Researcher: The target is the tRNA(adenine(34)) deaminase of Hexamita inflata. The site mixes oily side chains with polar ones across helices and loops, so a binder must cover hydrophobic surface without leaving polar groups stranded away from water.

The target sequence is: MNHEKFMKIALQQAQLALDNQQVPISCVIVRDGEVIAQGYNLTSKSPIHHAELVAMNNIDTTIPFDLYVTVEPCIMCASALMQTNVNCIYYGASNSKFGGCGGVVTIVPEEPWKQLKLEGGIMENEAIELLKQFFERPNEKKAKM

The starting minibinder, 63 residues long, is: SRRERRLKIFLKYVEKIAKNNKKIKQHFLLAYFFVLYWQSNGLKETLEKASEFAKKNGIEFPF

Co-folded model of the target and the binder:
Amino acid sequence: MNHEKFMKIALQQAQLALDNQQVPISCVIVRDGEVIAQGYNLTSKSPIHHAELVAMNNIDTTIPFDLYVTVEPCIMCASALMQTNVNCIYYGASNSKFGGCGGVVTIVPEEPWKQLKLEGGIMENEAIELLKQFFERPNEKKAKM
Amino acid sequence: SRRERRLKIFLKYVEKIAKNNKKIKQHFLLAYFFVLYWQSNGLKETLEKASEFAKKNGIEFPF
């Protein structure tokens, strides 16, 4: 399966989030080779509205799916994902501060028969560049004019 | 019981991983609340309640 196809779609949504002054982190959910849900961070209203949870709110998570997210799921989102029938989690940039898929900890399903694939680094540089643009926000010179 | 076993496993993760890092402990607590509440509620309601929990407990996110 070509992971770059779906990661490119997620990165396009992350760019839209950046344009909308939101943290440029986005998620797509794939089933049977098709994107069936999307989400980007809505953290301006609530700190926990992460892209993964926004996307999952629109699907039946008891049916298997693959998840592509531009940044490694945090501890909360990884823990939530382990309550679903996710098959594969693909991510771009690592999350060294609060990552739950290798950054701080690797959260795994409790059930030994569940086989989950975790793979990071997919189009990582593009994901990192969007984050840099967001955190290097311009000075507010025109607001003081 | 099964829930008691899950809690013991979770507490071991928190002690092992977070050590003295308060922010990481808070994220584990938020994750625990989220999962438990979601087991009996819809995801939308769980997001609302978890947001309240995070605010009440001063839980910070870098993104």

How does it sit?

Modeller: All structures and effects here come from computational prediction, and none is measured. The binder's second helix lies across target I75, M76 and A80, its third covers target I48 and L53, and its tail reaches toward target H50 and F135. Changes are always to the binder, and each candidate is compared with the best design so far.

Researcher: What do A50V and S51W do together in the third helix?

Modeller: The modelled interaction gets much weaker. Binder A50 only grazes target I48, while S51 rests against it and hydrogen-bonds to target S46. The candidate has no reliable placement, so crowding by the larger side chains is only a guess.

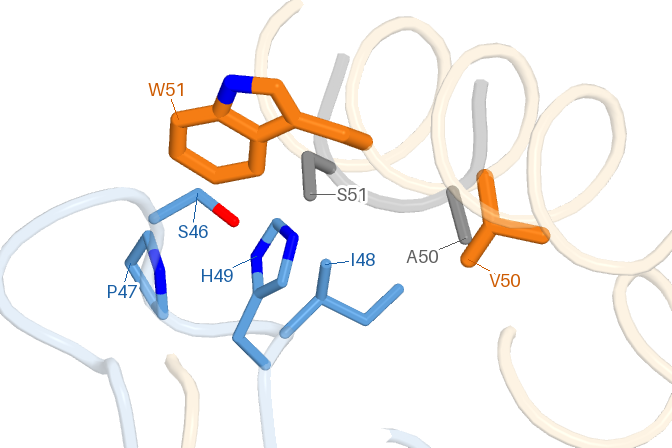
Binder changes S51W and A50V beside target S46, P47 and I48, with old side chains gray, new ones orange and target residues blue. The close-ups each come from a single predicted structure, whose polar contacts are dashed; the text goes by what most predictions agree on, which may be fewer bonds.

Researcher: And A50I with S51E?

Modeller: That pair underperforms in silico by a wide margin. Binder I50 now packs against target I48, but E51 touches target P47 and gives up the hydrogen bond to S46. Binder L47 also loses target I48, and F61 loses H50. Those losses may outweigh the gains, though the two changes cannot be separated.

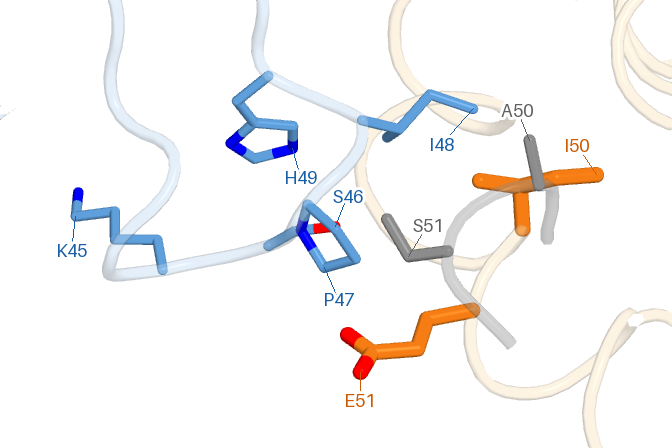
S51E and A50I near target S46, P47 and I48.

Researcher: What about L43M, in the same helix?

Modeller: The modelled interaction gets stronger, and M43 is carried forward. Leucine touches target M56 and N57; methionine keeps both and adds L53. Its longer, unbranched side chain probably follows this surface more closely. Binder L47 also picks up target H49.

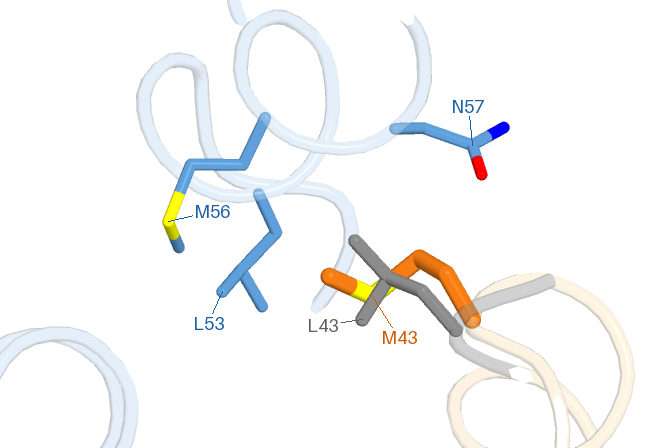
L43M with target L53, M56 and N57.

Researcher: How do F28S and F34M fare in the second helix?

Modeller: They greatly underperform in silico, with no dependable bound arrangement. Binder F28 normally covers target I75 and V105, and F34 covers target L53, M76 and A80. Removing both rings plausibly hollows out the hydrophobic centre, but each one's share is unknown.

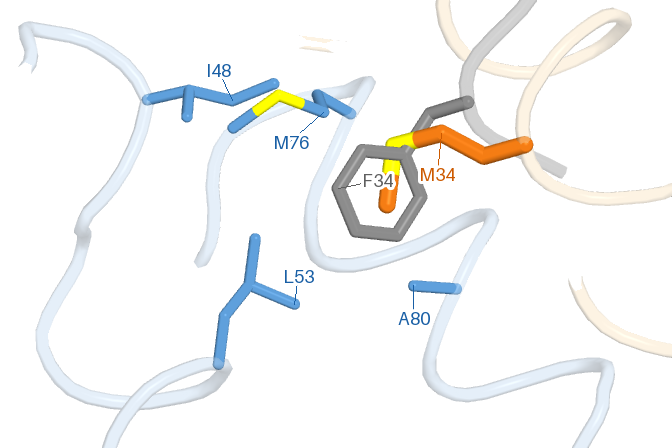
F34M with target I48, L53, M76 and A80.

Researcher: Suppose L47F is combined with F61N in the tail.

Modeller: The modelled interaction becomes far weaker. Binder L47 sits against target I48, H49 and L53, and F61 against target P47, I48 and H50. The new placement is too uncertain to read. A bulkier residue at 47, a polar one at 61, or both could be responsible.

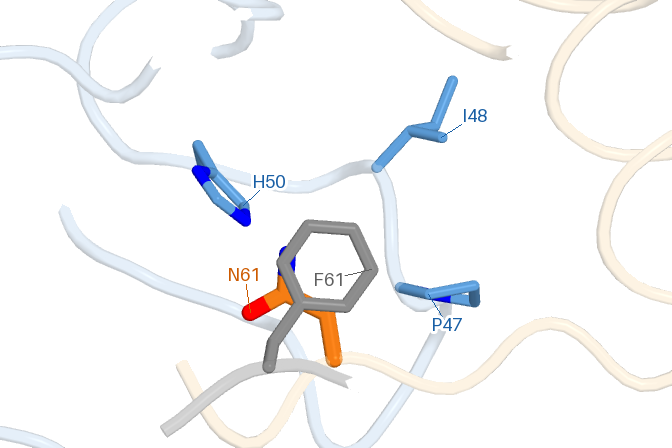
F61N with target P47, I48 and H50.

Researcher: What does F61L do by itself?

Modeller: It underperforms badly in silico. Leucine retains target P47 and I48 but loses H50, and binder F63 loses target L131. In this design, the smaller side chain seems to seat the tail less well.

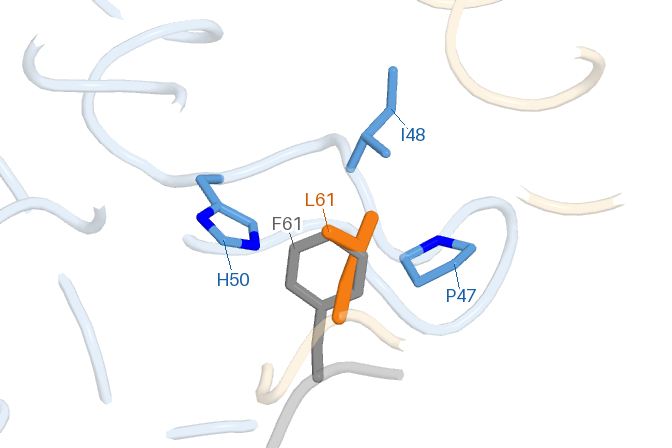
F61L with target P47, I48 and H50.

Researcher: And N21H, in the loop after the first helix?

Modeller: This candidate outperforms the best design so far in silico, so H21 joins M43. Asparagine has no consistent partner, whereas the histidine ring lies against target V105. The first helix gains too: binder R6 meets target W113, I9 meets P112, and F10 meets S79. Binder K23 and F63 lose some packing, but the first helix's closer seating may more than compensate.

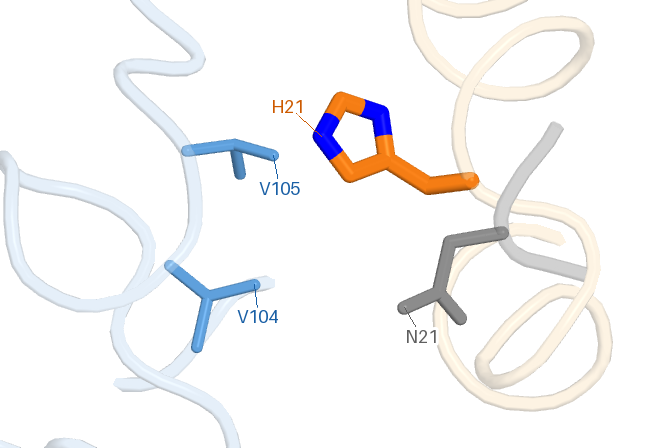
N21H near target V104 and V105, with the old binder laid onto the new pose.

Researcher: What happens with R6H in the first helix?

Modeller: The modelled interaction gets weaker. Both side chains contact target P112 and W113, so the contacts do not explain it. Arginine's reach or positive charge might matter.

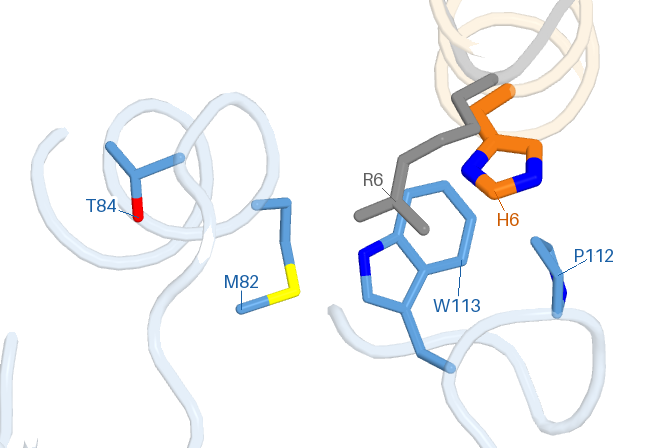
R6H with target P112 and W113.

Researcher: Further along that helix, what about Y13K?

Modeller: It falls far behind, underperforming in silico. Tyrosine lies over target I107, V108 and P109 and hydrogen-bonds to the backbone of T106. Lysine merely brushes target P109 and E110, and binder I9 and F10 lose packing as well. A flexible, charged chain apparently cannot replace a broad ring on this loop.

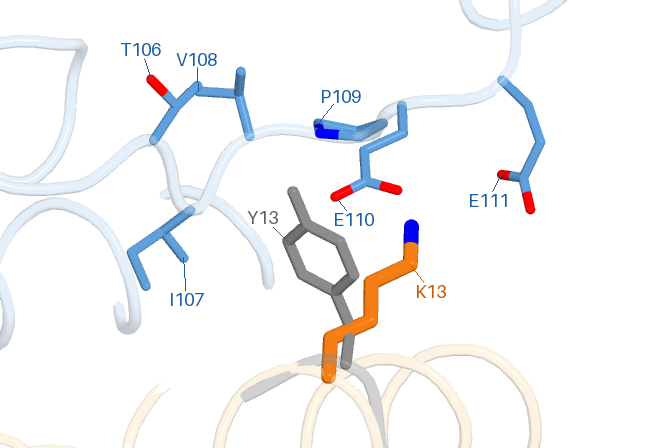
Y13K beside target T106, I107, V108, P109 and E110.

Researcher: How does F61H compare?

Modeller: The modelled interaction is much weaker. Phenylalanine now contacts target P47, I48, H50 and C74, while the histidine candidate yields no trustworthy pose. Being aromatic is evidently not enough, and the more polar ring may be costly to bury.

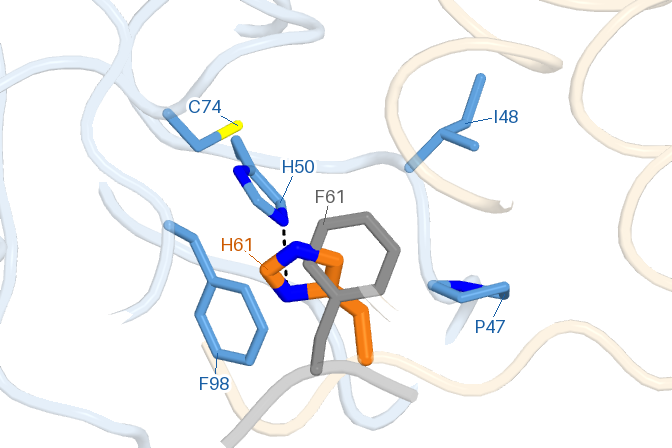
F61H with target P47, I48, H50 and C74.

Researcher: And histidine in the third helix, M43H?

Modeller: It underperforms heavily in silico. Histidine keeps methionine's partners, target L53, M56 and N57, and even hydrogen-bonds to N57. However, binder F28 loses target I107 and A31 loses I75. The rigid, polar ring may disturb the central packing at a cost the new bond does not repay.

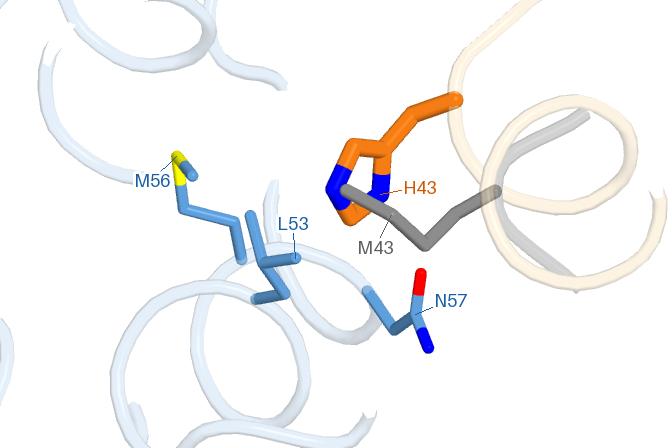
M43H with target L53, M56 and N57.

Researcher: What comes of F10L together with L47Q?

Modeller: The modelled interaction gets substantially weaker. Binder F10 spans target S79, M82, I107, P109 and W113, whereas leucine just skims I107. Binder Q47 keeps target I48 and L53, loses H49 and hydrogen-bonds to N57. The binder shifts, and its first helix sheds further contacts. Losing the ring is a plausible cause, but glutamine may contribute.

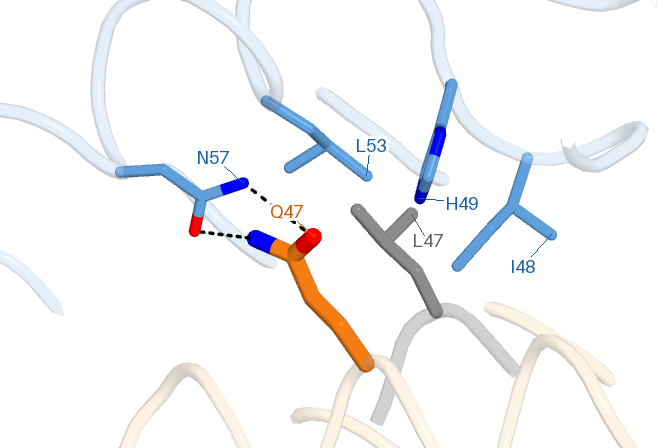
L47Q with target I48, H49, L53 and N57.

Researcher: What about I17M in the first helix, with F63D at the tail's tip?

Modeller: Together they underperform in silico. Binder I17 touches target V105 and I107, and methionine keeps only V105. Binder F63 touches target V23, I25, V71 and F135, and aspartate keeps only V23. Both surrender hydrophobic contact, so either could account for the decline.

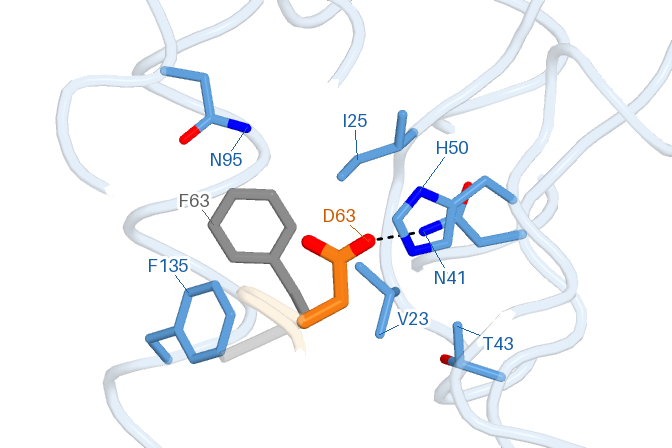
F63D with target V23, I25 and F135.

Researcher: How does L47Y do alone?

Modeller: The modelled interaction ends up far weaker. Tyrosine keeps leucine's contacts with target I48, H49 and L53 and adds hydrogen bonds to the side chain and backbone of H49. The contacts alone do not explain the loss; the ring's bulk or the burial of its hydroxyl might.

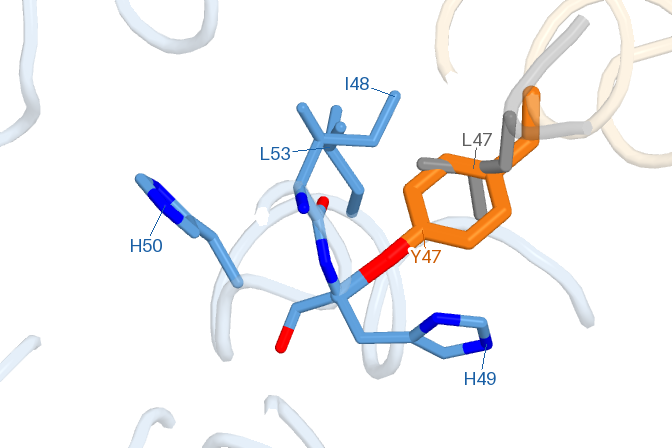
L47Y with target I48, H49 and L53.

Researcher: And Y13K paired with S51D?

Modeller: This candidate also underperforms sharply in silico. Binder K13 has none of tyrosine's hold on the target loop, the binder shifts, and R6, I9 and F10 lose contacts. Binder D51 preserves serine's hydrogen bond to target S46 and its packing on I48. Since Y13K alone causes a large drop, this says little about aspartate.

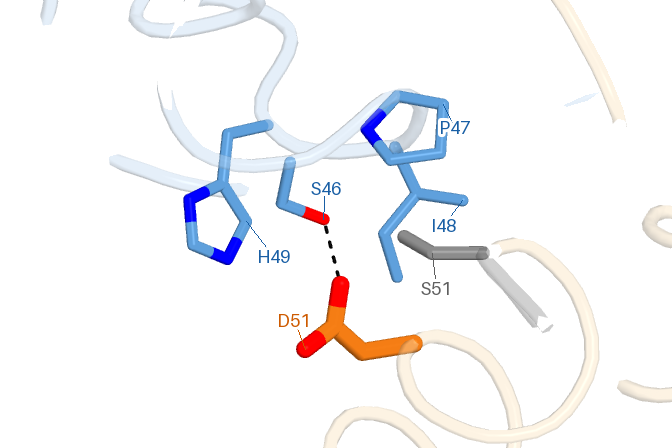
S51D with target S46, P47 and I48.

Researcher: What do V14L, in the first helix, and F61L do together?

Modeller: They outperform the best design so far in silico, and both are kept. Binder L14 touches target I107, as valine does. Binder L61 leaves target P47 and I48, keeps H50 and C74, and adds M76 and F98. The tail gains backbone hydrogen bonds, from binder L61 to target H50, P62 to N41, and F63 to N95, although binder Y13 loses its bond to target T106.

The reseated tail may explain the gain. Yet F61L alone does much worse in the earlier design, which lacks both L14 and H21. Its effect appears to depend on context, and neither change can take sole credit.

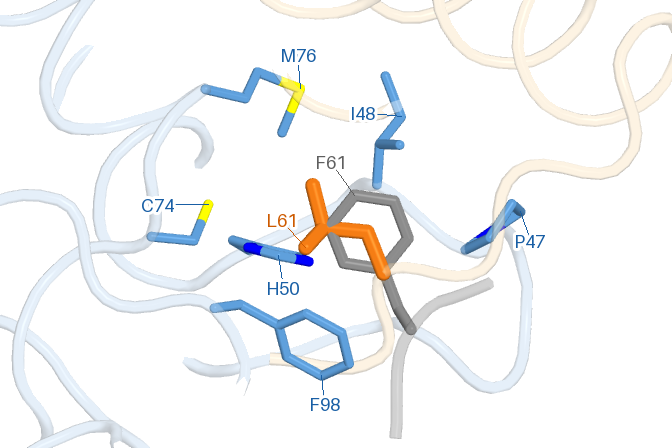
F61L with target P47, I48, H50, C74, M76 and F98.

Researcher: Which design is best overall?

Modeller: The one carrying V14L, N21H, L43M and F61L. Its modelled interaction is far stronger than that of the starting design, and its interface is predicted with confidence.

Its sequence is: SRRERRLKIFLKYLEKIAKNHKKIKQHFLLAYFFVLYWQSNGMKETLEKASEFAKKNGIELPF

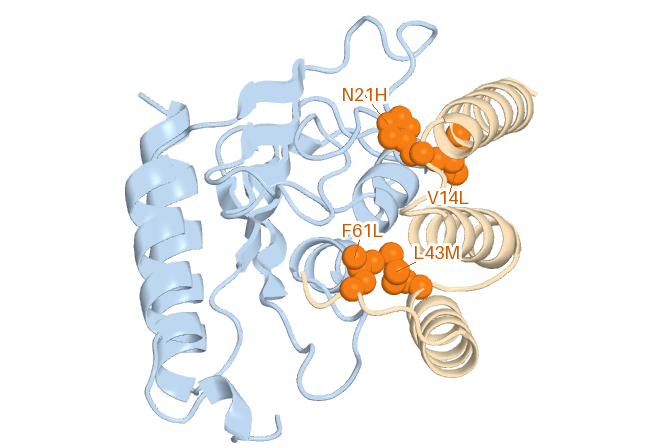
The final complex, with the target pale blue, the binder pale orange and side chains that differ from the start as orange spheres.

Researcher: What does this target want from a binder?

Modeller: The predictions favor broad, well-fitted hydrophobic coverage. At the centre, binder F28, A31, F34 and W38 cover target I75, M76, A80 and their neighbours. On the first helix, rings at 10 and 13 and aliphatic residues at 14 and 17 surround target I107, with arginine preferred to histidine at 6 and histidine to asparagine at 21. The third helix is best served by flexible methionine at 43 and leucine at 47 against target L53, with S51 bonding to target S46. The favored tail has hydrophobic residues at 61 and 63 and backbone hydrogen bonds to the target, with leucine at 61 favored only alongside L14 and H21. Support for the rings at 10, 28, 34 and 63 comes from contacts and paired changes, so it is less direct.

The predictions argue against lysine at 13, histidine at 43 or 61, and tyrosine at 47. More generally, they discourage trading a snug nonpolar side chain for a polar one just to gain a hydrogen bond.